Interviewer: The target is a DUF721 domain-containing protein, or possibly one domain of it, and the binder is a 63-residue minibinder.

Target sequence: MPIAKALAQHEGLARLGALLQASNRRMAVVQPALPGALVRFVKPGPVDEEGWTLLAANAAVAAKLRHLQPRLEDMLMEAGLVPSKVRVKVQSQGG

Starting binder: QSARERRRKRLIRLLEADLRAAEEARREVKAAEEYDEDLVERLEAMIDHHWTRLERLRPALAQ

Backbone model:
């Protein structure tokens, strides 16, 4: 493996870890606002320069999350987690 | 050519590196005998997210 490619992969792995941790931190902040029955159907998703995605197991869960979005965004902002935009996406879990 | 084009190309390369890292991490996690299914699903979401962003950024014929 060329040294330049190995260094790029190392930097990519470090950035991947940081993105996963940024997502985990956001989930920890918003979880108290999620109904307990809902929590197991929601996963923390990607963080990017525009915001953060919550992954919903199905359309019904996604609809409930969309009603909560302003509350969740306020919680992230109060925690200093910017950008605080929350997106909701349905992801088929397990298949 | 333009500064916007140079920025777009740099973002594409960054996303490609992130995508490769996520794919490698998914392979490593799935290699475990009793792997963390939740982490695999999160990595798959990241892969899909990066792929979607790359499709919008890359030059494409008649798209």

What is the site like?

Designer: It combines a helical stretch rich in leucines with strands and loops carrying charged residues such as K43, E49 and K89. The binder lays two helices against it. All structures and binding changes here are computational predictions, with no measurement to confirm them.

Interviewer: The first step is E24F. In the model, does it tighten or loosen the complex?

Designer: It tightens the modelled complex. The glutamate, in the binder's first helix, has no lasting partner, whereas phenylalanine rests against target L13, probably shielding hydrophobic surface from water. E24F joins the parent sequence, the best design so far, on which each new step builds.

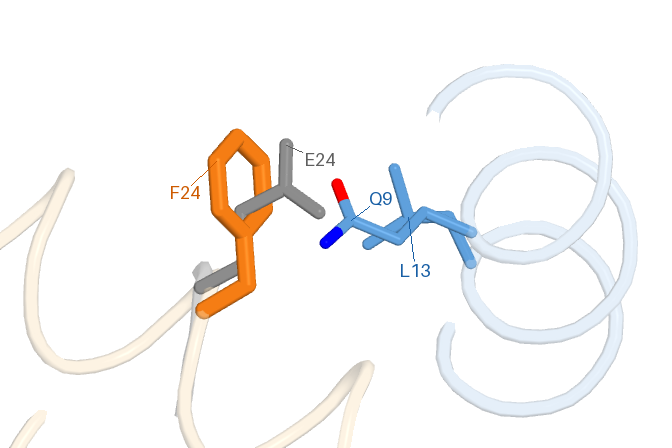
E24F near target Q9 and L13, with the old side chain gray, the new one orange and target residues blue. The close-ups each come from a single predicted structure, whose polar contacts are dashed; the text counts only contacts that most of the models share.

Interviewer: Would you expect H50F to destabilise the complex?

Designer: No, I expect it to be stabilised. Histidine at this second-helix position makes no steady contact, but phenylalanine meets target L19, plausibly a better match for a nonpolar ring. This mutation also carries forward.

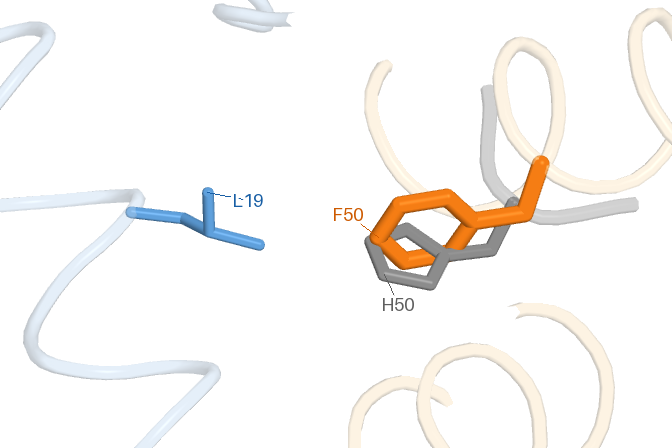
H50F with target L19.

Interviewer: Does M46I retain, exceed or fall short of the parent sequence's binding?

Designer: It retains the predicted binding. Methionine, in the second helix, lies against target L16, L19 and L20. Isoleucine trades L19 for target P46, apparently an even hydrophobic exchange. Methionine stays.

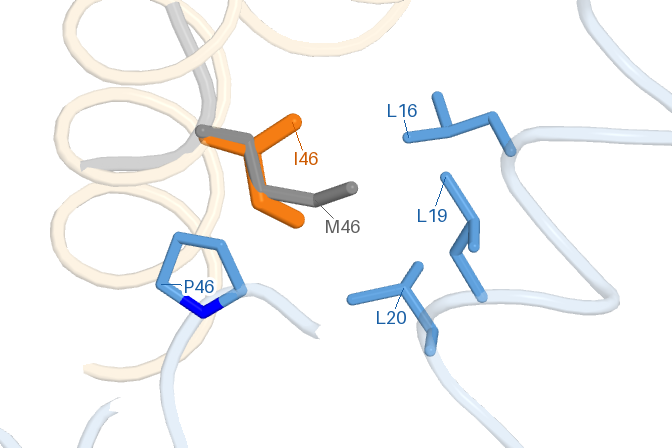
M46I with target L16, L19, L20 and P46.

Interviewer: Do E41I and P59V together tighten or loosen the complex?

Designer: They are predicted to tighten it. Binder E41 has a salt bridge to target K43 and a backbone hydrogen bond to Q91; isoleucine instead packs against both. Binder L39 also gains target L20, and M46 gains target P46. Position 59, further along the second helix, has no lasting contact either way, though replacing proline may steady the helix. I can't divide the credit, and both mutations are kept.

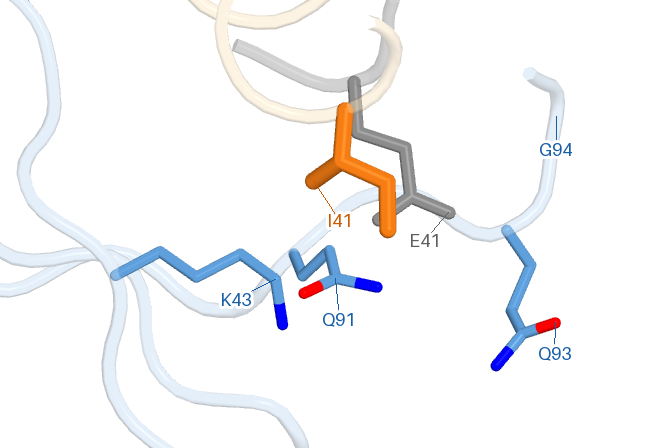
E41I with target K43, Q91, Q93 and G94.

Interviewer: Would E23R destabilise the complex?

Designer: No, computed stability stays about the same. Neither side chain engages the target from this first-helix position, which may be why reversing the charge matters little. It isn't kept.

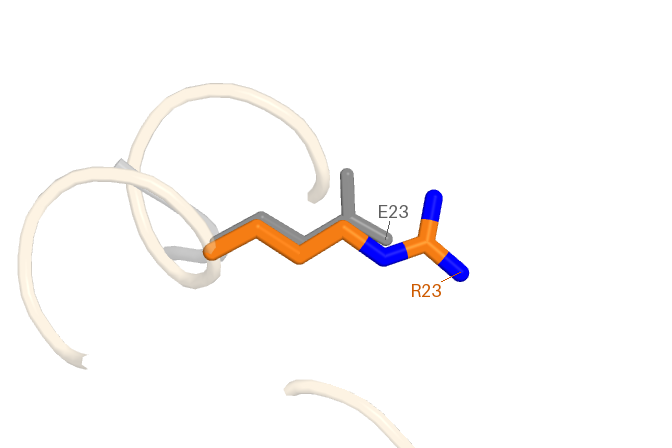
E23R, with no target residue near enough to draw.

Interviewer: Does A45W match, beat or fall short of the parent sequence?

Designer: Its predicted binding falls short. Alanine, in the second helix, sits against target L55. Tryptophan also reaches target K89, V90 and Q91, but binder I41 loses Q91 and binder D48 loses its salt bridge to K89. The large ring probably crowds its neighbours, so alanine stays.

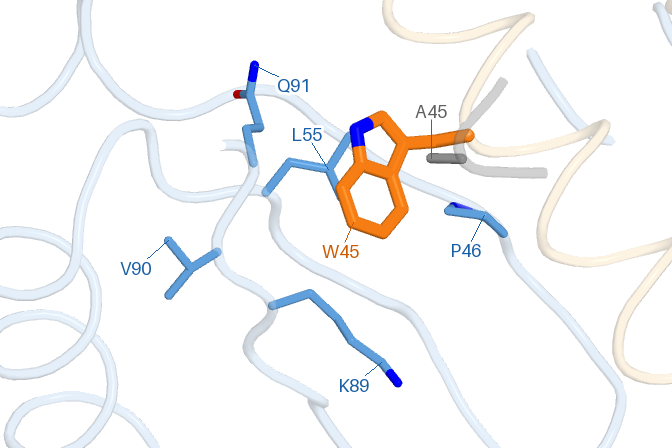
A45W with target P46, L55, K89, V90 and Q91.

Interviewer: Is the complex tighter or looser with L54I?

Designer: Neither; modelled binding is essentially unchanged. This second-helix residue has no steady target contact before or after, and leucine remains.

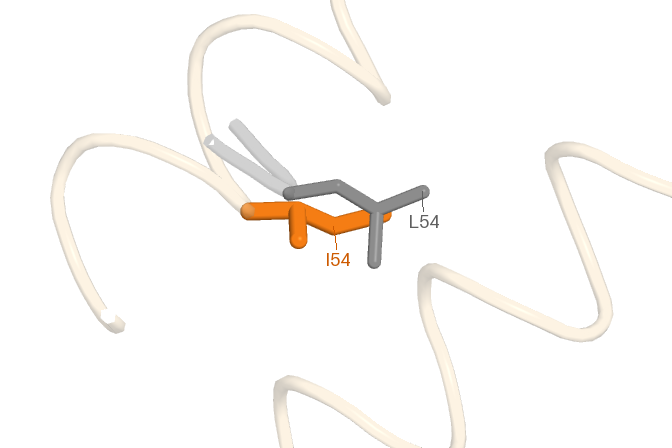
L54I, with no target residue within drawing range.

Interviewer: Would you expect I41A to destabilise it?

Designer: No, I expect similar stability. Alanine still touches target K43 and swaps packing against Q91 for a backbone hydrogen bond, while binder L39 loses target L20. Isoleucine's full bulk seems dispensable, but the parent sequence keeps it.

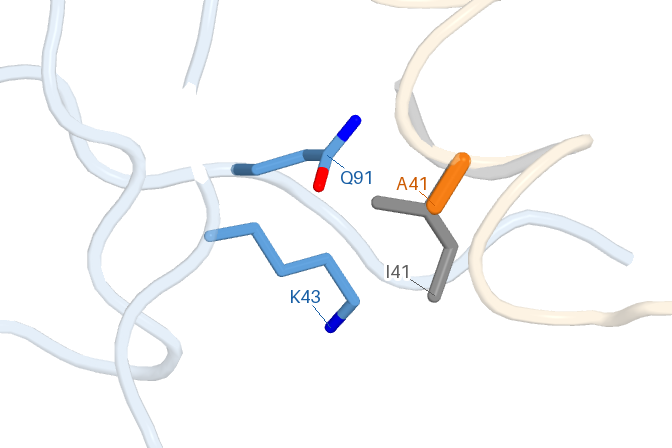
I41A with target K43 and Q91.

Interviewer: Does A21M with I41G retain, exceed or fall short of the parent's binding?

Designer: It falls short in the prediction. In the first helix, alanine touches target G12, while methionine adds Q9, L13 and L16. Glycine gives up packing against target K43 and Q91, making only a backbone hydrogen bond to Q91. Binder R42 gains packing with target L20, but binder L14, F24 and D38 lose theirs with target R15, L13 and K43, respectively. Methionine may displace one helix, or flexible glycine may weaken the other. Neither is kept.

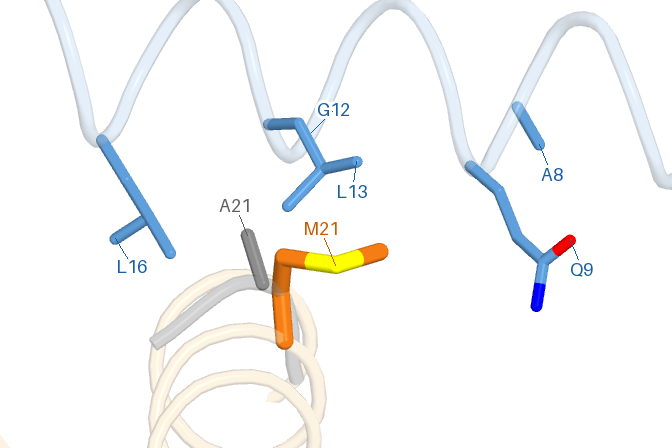
A21M with target A8, Q9, G12, L13 and L16.

Interviewer: Does E44Y tighten or loosen the complex?

Designer: It loosens the modelled complex. Glutamate, in the second helix, has no regular partner, and tyrosine touches S92 near the end of the target chain. That contact doesn't explain the loss. Glutamate stays.

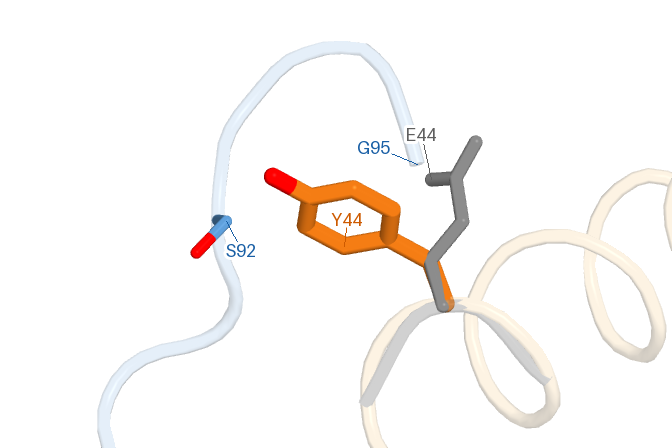
E44Y with target S92 and G95.

Interviewer: Should H49W be destabilising?

Designer: No, predicted stability is about level. Both rings, projecting from the second helix, lie against target P46 and hydrogen-bond to target D48. Tryptophan also reaches target R87, to no evident benefit, so histidine remains.

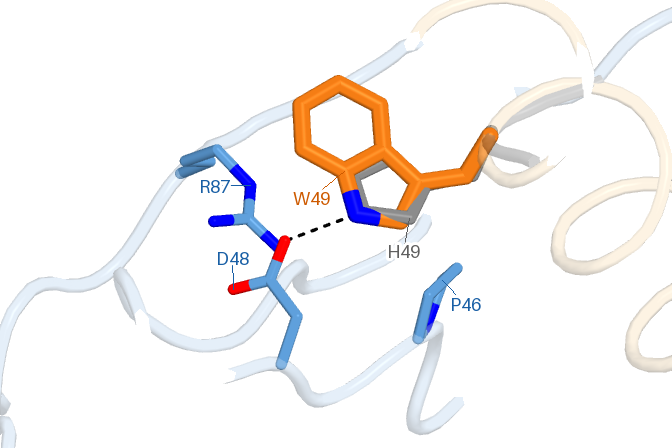
H49W with target P46, D48 and R87.

Interviewer: How does R53S compare with the parent sequence?

Designer: It retains the computed binding. Serine gives up arginine's salt bridge from the second helix to target E49. That loop contact may be worth little because water competes for exposed charges. The parent sequence is unchanged.

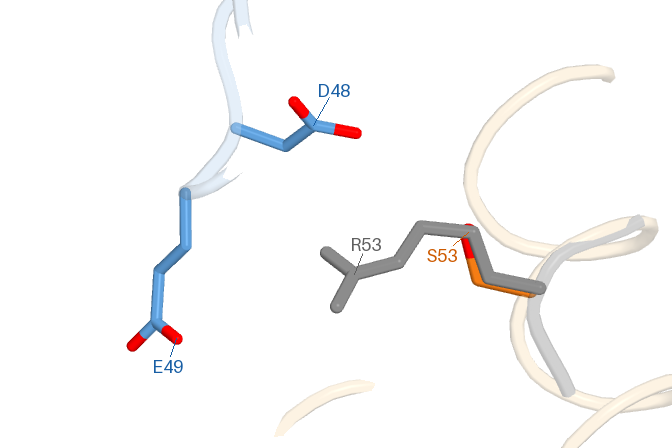
R53S with target D48 and E49.

Interviewer: Does R42Y make the complex tighter or looser?

Designer: Looser, by prediction. This second-helix arginine hydrogen-bonds to target N24 and the backbones of L20 and P44, and leans on P44. Tyrosine keeps the L20 bond and packs against target L20 and G45. Binder L39 and M46 lose target L20, although F24 gains target M1, A6 and H10. A hydroxyl probably cannot replace arginine's spread of hydrogen-bond donors. Arginine stays.

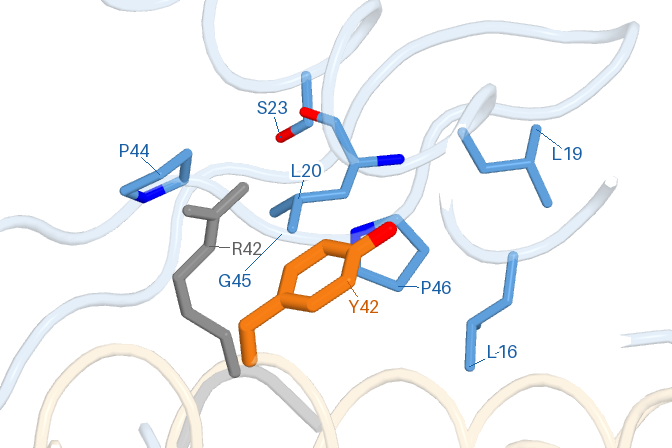
R42Y with target residues including L20, P44 and G45.

Interviewer: Would you expect E44Q to destabilise the complex?

Designer: No, I expect little change. Like glutamate, glutamine finds no steady partner. The salt bridge from binder D48 to target K89 disappears, apparently at little cost. The mutation isn't adopted.

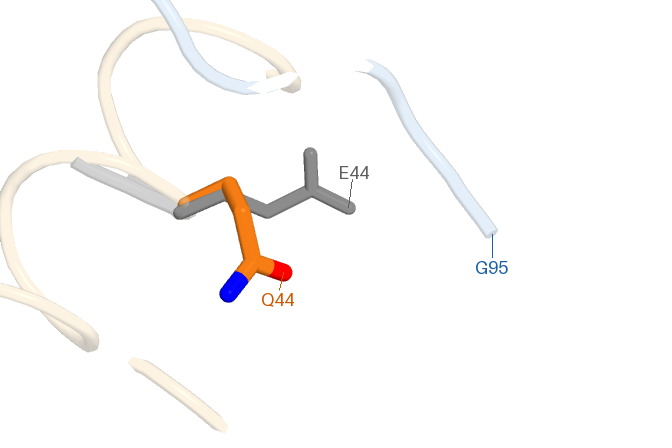
E44Q with target G95.

Interviewer: And does E44T retain, exceed or fall short of the parent's binding?

Designer: It retains it in the model. Threonine picks up target G94, while binder L39 loses target L20 and the bridge to target K89 goes again. Position 44 seems not to need its charge, though glutamate remains.

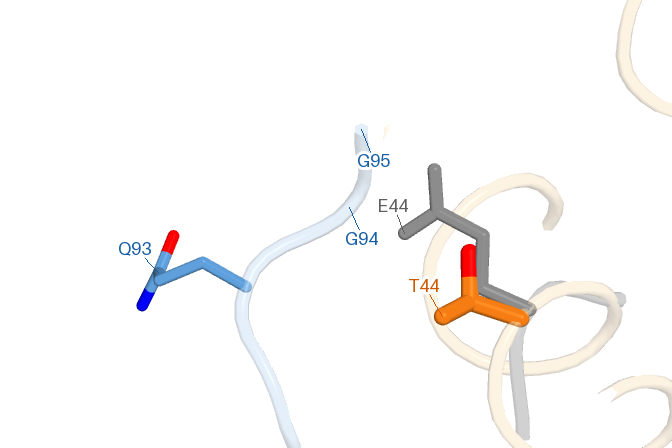
E44T with target Q93, G94 and G95.

Interviewer: Does H49R tighten or loosen the complex?

Designer: Neither, as computed. Arginine keeps the contact with target P46 and forms salt bridges to target D48 and E50, but lies against the positive target R87. Binder R53 gains packing with target D48 and binder R56 bridges to E50, while binder L14 loses target R15. Attraction and repulsion may cancel. Histidine stays.

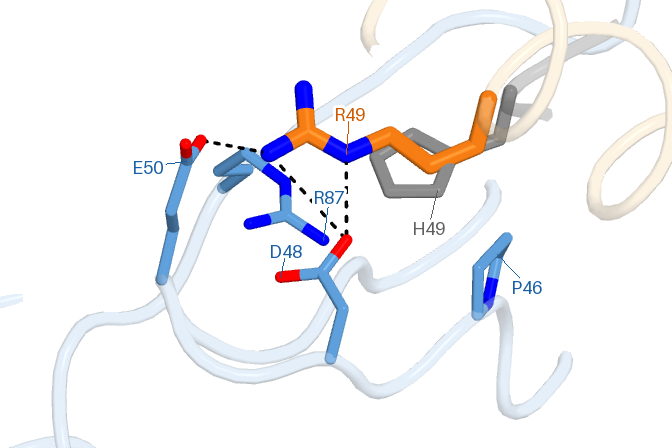
H49R with target P46, D48, E50 and R87.

Interviewer: Would A17K be destabilising?

Designer: No, modelled stability holds. Neither alanine nor lysine makes a lasting target contact from this first-helix position, and the mutation is left out.

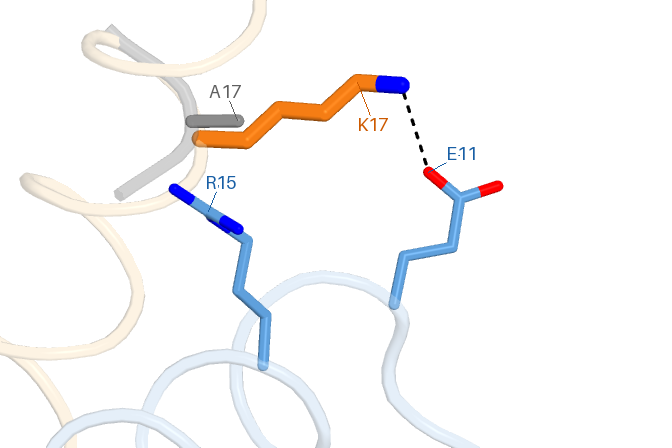
A17K with target E11 and R15.

Interviewer: Does D18Y with R53Y match, exceed or fall short of the parent sequence?

Designer: Its predicted binding falls far short. In the first helix, Y18 touches target R15 and L19 but forfeits aspartate's salt bridge to R15. Y53 loses the bridge to target E49 without a replacement. Binder A21 gains target L16, and L39 loses target L20. Since R53S is tolerated, I suspect the lost charge at 18, but neither tyrosine is tested alone. Both are discarded.

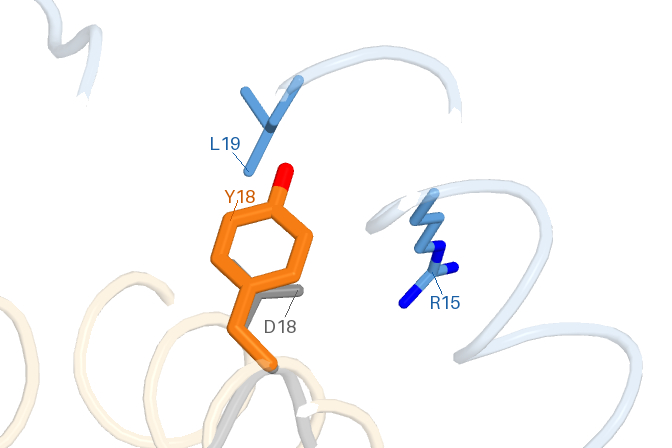
D18Y with target R15 and L19.

Interviewer: Which design is best overall?

Designer: The one carrying E24F, E41I, H50F and P59V. It is predicted to bind far better than the start, with a confidently modelled interface.

Final binder: QSARERRRKRLIRLLEADLRAAEFARREVKAAEEYDEDLVIRLEAMIDHFWTRLERLRVALAQ

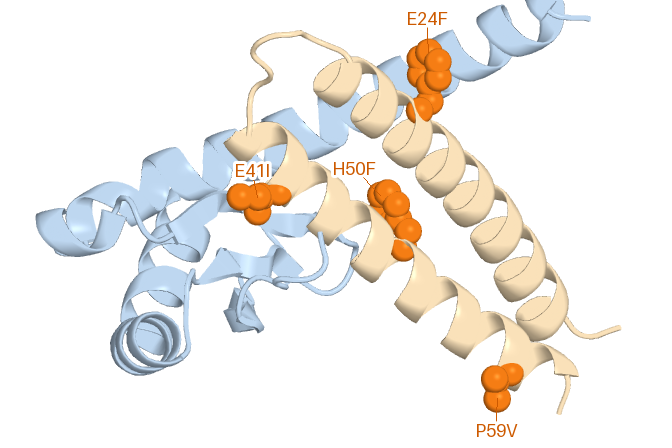
The final complex, with the target pale blue, the binder pale orange and side chains that differ from the start as orange spheres.

Interviewer: What does this target want from a binder?

Designer: The predictions favor hydrophobic cover for its helical leucines: phenylalanine at binder positions 24 and 50, and methionine or isoleucine at 46. Isoleucine or alanine serves at 41, beside target K43. They also favor arginine at 42 for hydrogen bonding, a small residue at 45 and, less certainly, aspartate at 18 opposite target R15.

Binder position 49 accepts histidine, tryptophan or arginine, each able to touch target P46 and pair with target D48. The modelling argues against tryptophan at 45, tyrosine at 42 or 44, and the combinations A21M with I41G and D18Y with R53Y, even though each creates new contacts.